A tryptophan in a loop was the most distinctive residue of the site addressed here, on a nuclear transport factor 2 family protein from Actinomycetota. The binder was an 82-residue minibinder. Every structure and binding outcome below was computed, and none was measured.

Target sequence: MATSQVATPIDDATAHRLSARFNDVFETLDAGDDLFAPDVFFDLNMPVWRFQLQGPEAWEAQLKKLAEGPVKIRILRTTPTSSGFVTEHEERGEVDGRTLSARRLWLCEVHDGRITDVVGYCSGEWDEELRARHAAEAPMIRPDPPDPEVQRSNDGGRP

Starting binder: MENEVRLYIRGRKGFEGLLRNELRKILKMYFDDLSEEARERVIEEFLDAVKDFESFIAEVILYRDEDGDLRVSTRILAAISN

This is the structural model for those sequences.
């Protein structure tokens, strides 16, 4: 058999570390120096528009330009892949006294320990009126999982 | 013309807040040099143009006219009335 070349997959611990750092950027608005490759590409699928961005500076600029106040990210799931990770999160923030929430799915490719490609899908931001209408009309068969506060306050501090 | 954004929006009654927020993001990304008041005016013009439909598909064009003023053009492609 001729010599074959196999791409080296990232390990699960690295995927979870990078996913956590990726998610933190939404709260801090600061990616740091080594999370993204310099030529990282973003393909962002929003409810009524699609944005494409090149480079980590463009990502930070967009996040800062669109920021309207502090937000909290709840990681719902991170699934390692052979070449990166998929992460699902919910973002909550307050704008002018209104609570907004959005659910998003992020497909991230990783090379040499840095994120090189990001594809994002967003539900859009739901305000309190839309959430209340939904709750009245479409009861949840499977309620959301518990708030990750258990992980941060009562789970024994794990690291 | 040089700052024209064309989109197709599928929407329905009750989604006004969501659509307002998404249009605000688009306007902040492409027309940030204009005032917040100008950007909010065109959002309200769009929402007013679709307010009487239970559901709709609209072509929405955000653009600068020859004088540099921000405009919105809303064309209803399909709709169900209330």
């Amino acid at each position: 058999m001729a010599t074959s070349q196999v791409a080296t997959p990232i390990d699960d611990a690295t995927a979870h570390r990078l996913s956590a750092r990726f998610n933190d950027v939404f709260e801090t608005l600061d990616a740091g120096d080594d999370l993204f490759a310099p030529d990282v590409f973003f393909d962002l699928n929003m409810p009524v528009w699609r944005f494409q961005l090149q480079g980590p500076e463009a990502w930070e600029a967009q996040l800062k330009k669109l920021a309207e106040g502090p937000v909290k990210i709840r990681i719902l799931r991170t699934t390692p892949t052979s070449s990166g990770f998929v992460t699902e999160h919910e973002e909550r923030g307050e704008v002018d006294g209104r609570t907004l929430s959005a659910r998003r799915l992020w497909l991230c490719e990783v090379h040499d320990g840095r994120i090189t490609d990001v594809v994002g899908y967003c539900s859009g931001e739901w305000d309190e009126e839309l959430r209340a209408r939904h709750a009245a009309e479409a009861p949840m068969i499977r309620p959301d999982p518990p708030d990750p506060e258990v992980q941060r306050s009562n789970d024994g501090g794990r690291p | 013309m040089e700052n024209e954004v064309r989109l197709y929006i599928r929407g329905r009654k009750g989604f006004e807040g969501l659509l307002r927020n998404e249009l605000r993001k688009i306007l902040k990304m492409y027309f940030d040099d204009l005032s917040e008041e100008a950007r909010e005016r065109v959002i309200e013009e769009f929402l007013d143009a679709v307010k009487d439909f239970e559901s709709f598909i609209a072509e929405v064009i955000l653009y600068r006219d020859e004088d540099g003023d921000l405009r919105v053009s809303t064309r209803i492609l399909a709709a169900i009335s209330n």

In the starting model, the target's Trp49 lay against the binder's Val5 and Leu7, on the first strand, and Ile26 and Tyr30, on the first helix. That helix also reached the target's Pro47, Val48, Phe51 and the helix bearing Gln62, Lys65 and Leu66. Each candidate was built from, and compared with, the best design so far, called the reference.

## Candidate 1: E22N+I26H

In the binder's first helix, Glu22 had rested against the target's Pro47 and Val48, and Ile26 against Trp49. With E22N+I26H, the binder was expected to bind far less tightly. No reliable pose emerged. Shortening one side chain and making the other polar may have weakened the fit around the tryptophan loop, but the two effects could not be separated.

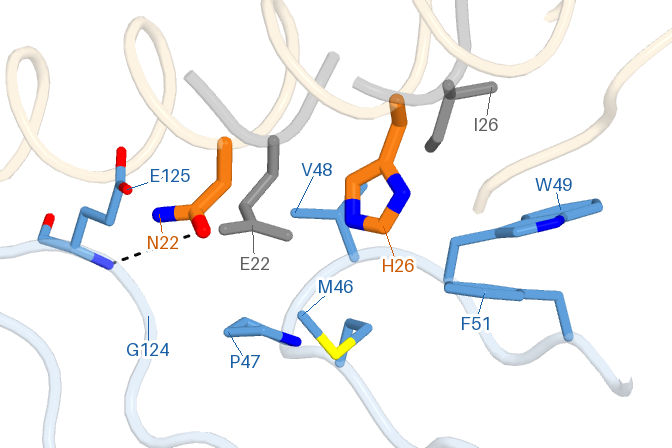
E22N+I26H near the target's Pro47, Val48 and Trp49, with old side chains gray, new ones orange and target residues blue. Here and below, any dashes link polar atoms that lie close in one sampled model; the text goes by what most predictions agree on, which may be fewer bonds.

## Candidate 2: K25F+K28H

The binder's Lys25 had leaned on the target's Leu66 and formed a salt bridge with Glu125, while Lys28 hydrogen-bonded to the backbone of Lys65. K25F+K28H was predicted to impair binding. The placement of the binder became uncertain. Two flexible, charged side chains had become rings, which were perhaps less able to reach those polar partners.

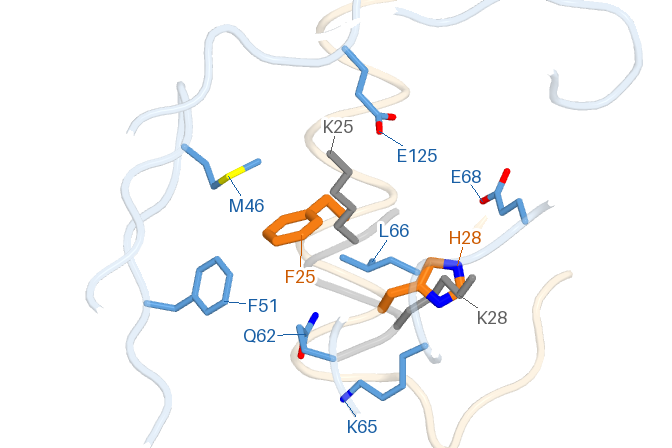
K25F+K28H beside the target's Lys65, Leu66 and Glu125.

## Candidate 3: L7E+Y30N

The binder's Leu7 had touched the target's Trp49, and Tyr30 had both hydrogen-bonded to it and packed against it and Phe51. The prediction placed L7E+Y30N far below the reference. There was no dependable pose to inspect. Together the substitutions replaced nonpolar surface around the indole ring with a charge and a small amide, a plausible cause that could not be assigned to either alone.

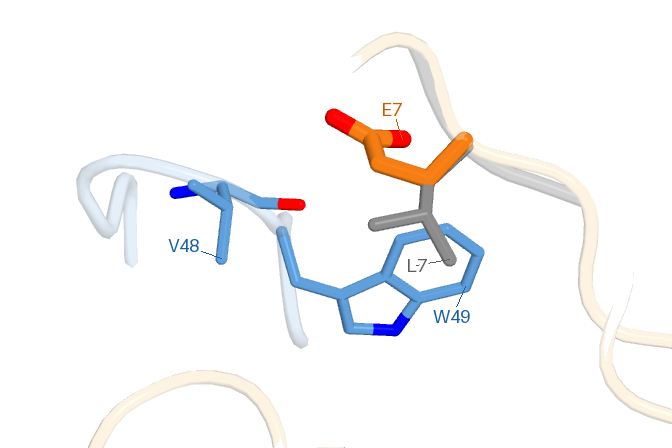
L7E with the target's Val48 and Trp49.

## Candidate 4: E22Q+Y30F

This pair neutralized the binder's Glu22, which lay on the target's Pro47 and Val48, and removed the hydroxyl from Tyr30, the partner of Trp49 and Phe51. The computed verdict on E22Q+Y30F was that binding worsened. Gln22 kept its packing, while Phe30 still touched Trp49 but lost the hydrogen bond and the Phe51 contact. New contacts with the target's Gly124 and Glu125 did not compensate. Either the missing charge or the missing hydroxyl could have been responsible.

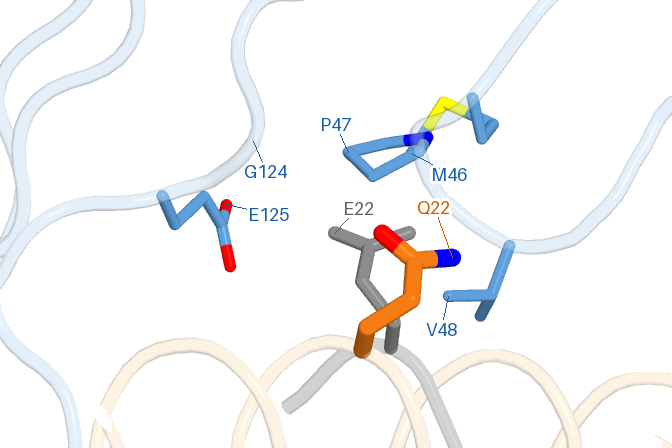
E22Q among the target's Met46, Pro47 and Val48.

## Candidate 5: E22Q

Here only the binder's Glu22, against the target's Pro47 and Val48, was changed. Carrying E22Q, the binder was predicted to attach less firmly. Gln22 retained both contacts and added Met46, and the binder's Asn21 gained a hydrogen bond to the Glu125 backbone, so the contacts did not explain the decline. Because glutamine and glutamate are similar in shape, the charge may have mattered. This substitution sufficed for a loss, leaving the effect of Y30F unresolved.

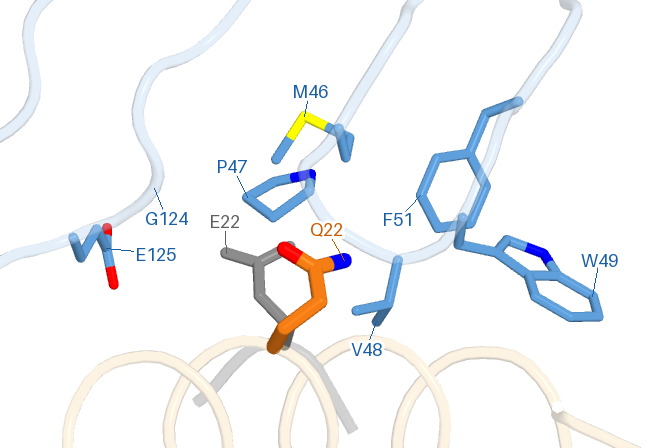
E22Q alone, facing the target's Met46, Pro47 and Val48.

## Candidate 6: M29D

Met29, in the binder's first helix, had nestled among the target's Phe51, Gln62 and Leu66. For the M29D variant, the expected binding was much weaker than the reference's. The complex could not be modelled with confidence. A carboxylate probably paid heavily for giving up water beside an aromatic ring and a leucine.

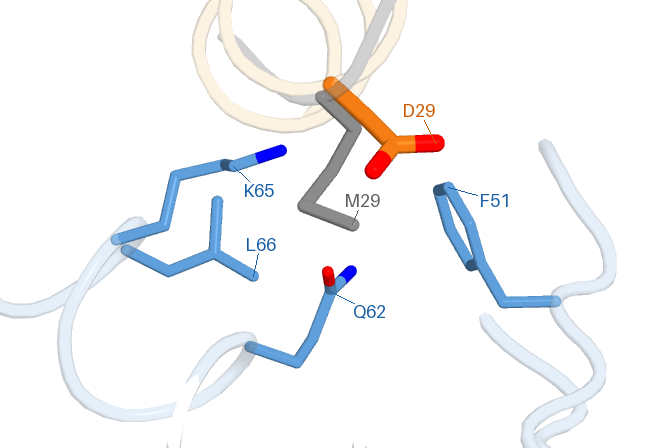
M29D near the target's Phe51, Gln62 and Leu66.

## Candidate 7: K25F

The binder's Lys25, which touched the target's Leu66 and paired with Glu125, was now replaced alone. With K25F, the binder was expected to bind less tightly. Phe25 spread across Met46, Phe51 and Leu66, but the salt bridge was gone. The wider nonpolar contact apparently did not make up for the charge or flexibility of lysine.

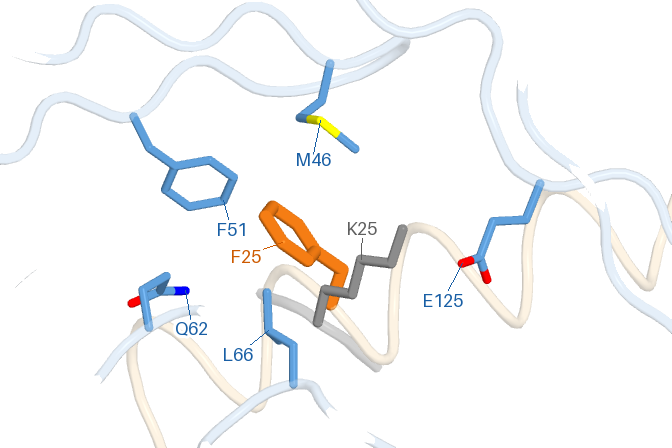
K25F among the target's Met46, Phe51, Leu66 and Glu125.

## Candidate 8: F15V+E22F

Phe15, in the loop before the binder's first helix, had rested on the target's Leu130, and Glu22 on Pro47 and Val48. F15V+E22F was predicted to impair binding severely. No trustworthy pose was found. Valine may have been too short for Leu130, and phenylalanine too bulky or nonpolar for position 22, though their shares were unknown.

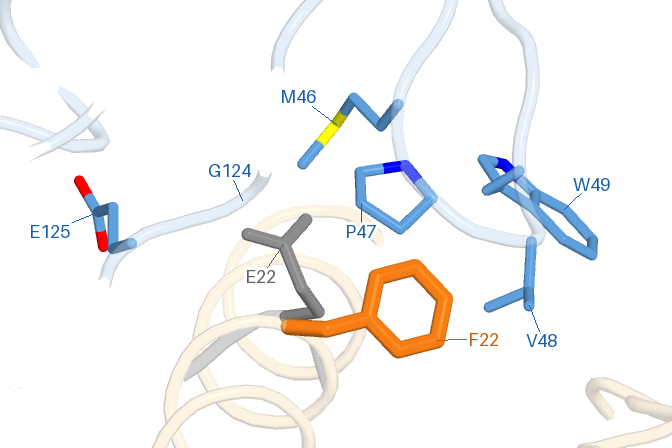
E22F beside the target's Pro47 and Val48.

## Candidate 9: M29N

The binder's Met29, in contact with the target's Phe51, Gln62 and Leu66, became asparagine. The prediction placed M29N above the reference, and it was carried forward. Asn29 gave up Leu66 but stayed against Phe51 and hydrogen-bonded to Gln62. Elsewhere, the binder's Arg12 gained a salt bridge with Glu137, Leu18 met Gly124 and Asn21 hydrogen-bonded to Glu125, while Tyr30 left Phe51. The contrast with the similarly sized aspartate suggested that this spot welcomed a neutral amide, able to donate and accept hydrogen bonds, but not a negative charge.

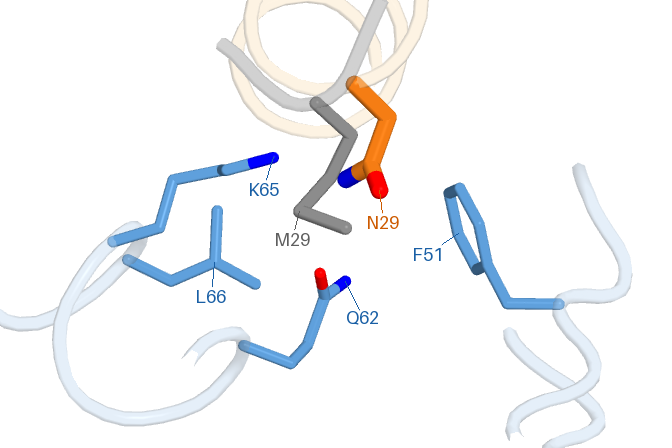
M29N with the target's Phe51, Gln62 and Leu66.

## Candidate 10: E22L

In the new reference, the binder's Glu22 still lay on the target's Pro47 and Val48. The computed verdict on E22L was that binding worsened greatly. Leu22 touched both and Met46 too, but the binder's Phe15 lost Leu130 and Asn21 lost its hydrogen bond to Glu125. Every replacement tried at position 22 had removed the carboxylate, which suggested that it contributed something despite having no evident salt bridge.

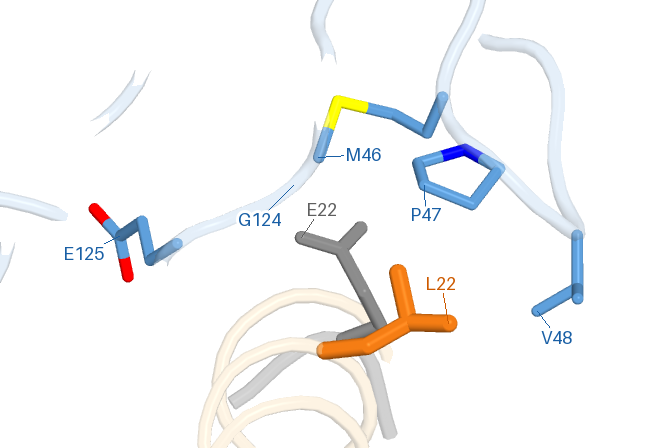
E22L against the target's Met46, Pro47 and Val48.

## Candidate 11: Y30H

The binder's Tyr30 had packed against the target's Trp49 and hydrogen-bonded to it. Carrying Y30H, the binder was predicted to attach far less firmly. His30 preserved both interactions, yet farther along the helix Leu18 lost Gly124 and Asn21 lost its hydrogen bond to Glu125. The shorter ring may have shifted the seating of the helix, although the local contacts did not account for so large a decline.

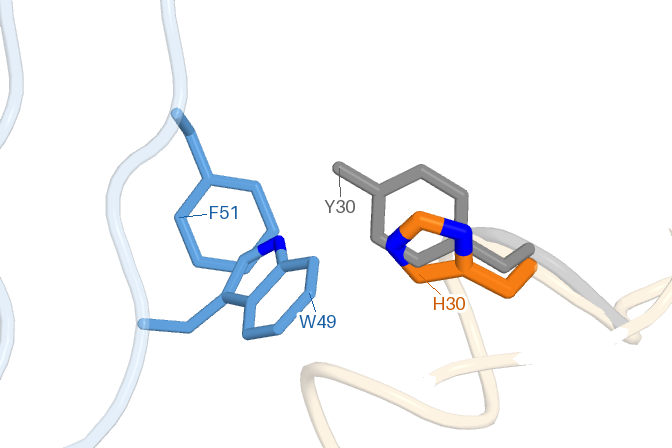
Y30H beside the target's Trp49 and Phe51.

## Candidate 12: G14Q

Gly14, in a binder loop, had only grazed the target's Leu130 and Arg133. For the G14Q variant, the expected binding was much weaker than the reference's. Gln14 made no closer contact, and its neighbors let go: Arg12 of Glu137, the Lys13 backbone of Arg133, and Leu18 of Leu130. The binder's Lys25 also came near the like-charged Arg104 of the target. Glycine allows backbone angles that other residues resist, and the loop probably needed that freedom.

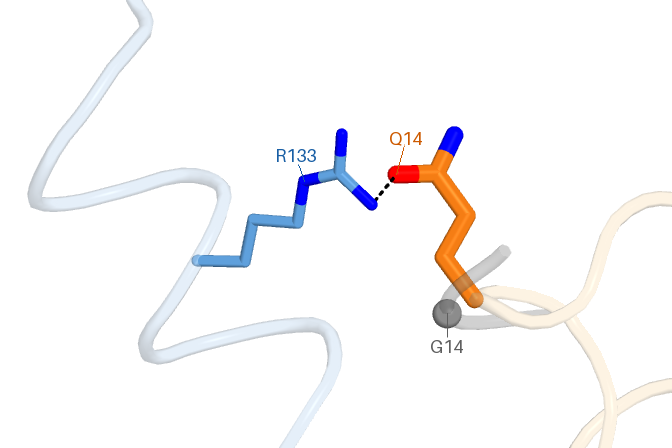
G14Q near the target's Arg133.

## Candidate 13: L19V

Leu19, in the binder's first helix, had brushed the target's Val48. L19V was predicted to impair binding. Val19 had no lasting contact with the target, and the salt bridge from the binder's Arg12 to Glu137 disappeared. Valine is shorter and less suited to helices, so the cost may have arisen within the binder's own fold.

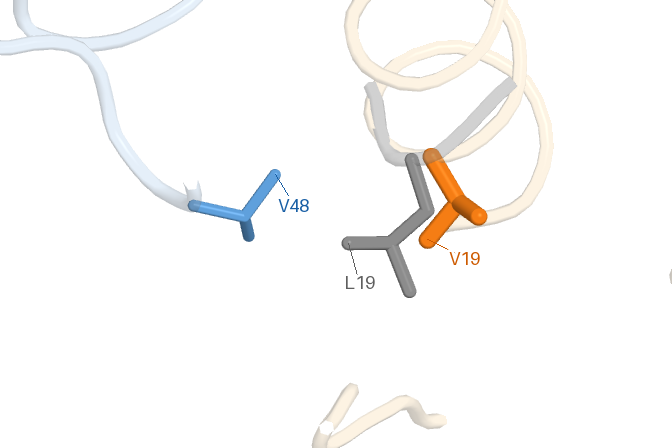
L19V near the target's Val48.

## Candidate 14: R6S+G17V

Arg6, on the binder's first strand, had only skimmed the target's Trp49, as Gly17, early in the first helix, had skimmed Asp127. The prediction placed R6S+G17V above the reference, and both substitutions were kept. Ser6 remained peripheral, while Val17 packed against Asp127 and Asn21 settled onto Glu125. The binder's Leu18 left Leu130, and the salt bridges from Lys25 to Glu125 and Lys28 to Glu68 were lost, so neither bridge appeared indispensable. Valine may have filled a gap, but neither substitution was tested alone.

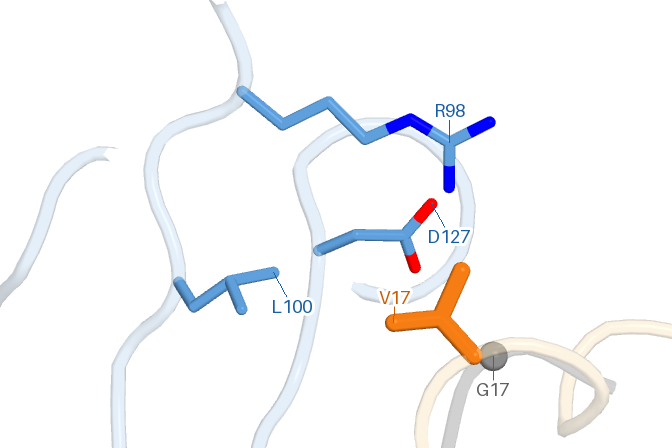
G17V with the target's Arg98, Leu100 and Asp127.

## Candidate 15: R24K

Arg24, in the binder's first helix, had formed a salt bridge with the target's Glu68. The computed verdict on R24K was that binding held about steady, and the reference was retained. Lys24 made the same bridge, suggesting that either positive side chain served.

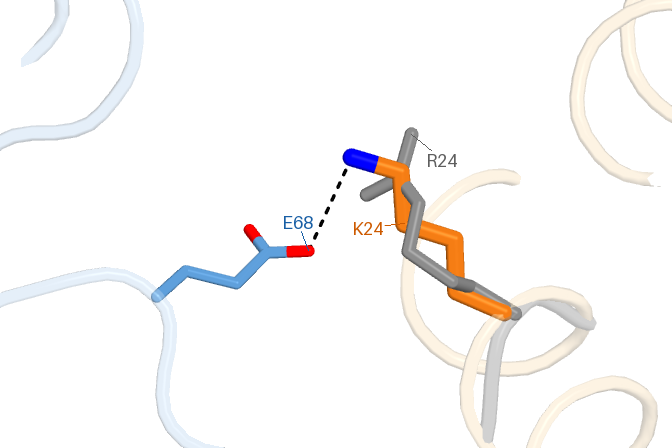
R24K opposite the target's Glu68.

## What the target favored

The best design was candidate 14, which carried R6S+G17V+M29N. It had a confidently modelled interface and was predicted to bind far better than the starting binder.

Final binder: MENEVSLYIRGRKGFEVLLRNELRKILKNYFDDLSEEARERVIEEFLDAVKDFESFIAEVILYRDEDGDLRVSTRILAAISN

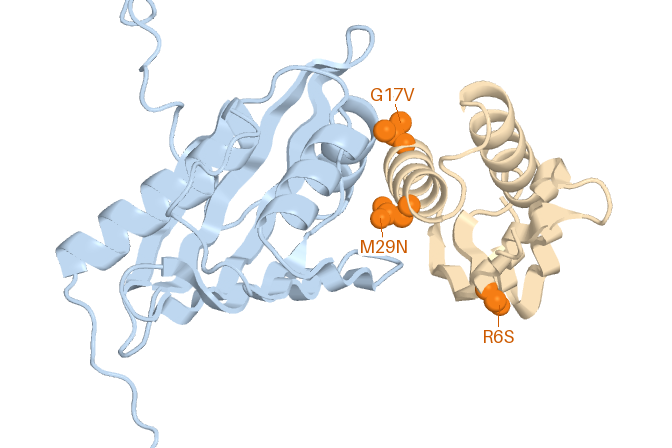
The final complex, with the target pale blue, the binder pale orange and side chains that differ from the start as orange spheres.

The predictions favored enclosing the target's Trp49 with the binder's nonpolar Val5, Leu7 and Ile26 and with Tyr30, although only position 30 was tested alone. Along the helix, they favored glutamate at 22 against Pro47 and Val48, lysine at 25 beside Leu66, arginine or lysine at 24 for Glu68, and a neutral amide at 29 between Phe51 and Gln62. Toward the target's Asp127, Leu130 and Arg133, the preferred design kept Gly14, Phe15 and Leu19, and carried Val17, introduced together with Ser6.

The predictions argued against a negative charge at binder position 29, a neutral residue at 22, histidine at 30, glutamine at 14 and valine at 19. They also cautioned against trading charge for extra nonpolar contact: at positions 22 and 25, touching more of the target came with weaker predicted binding.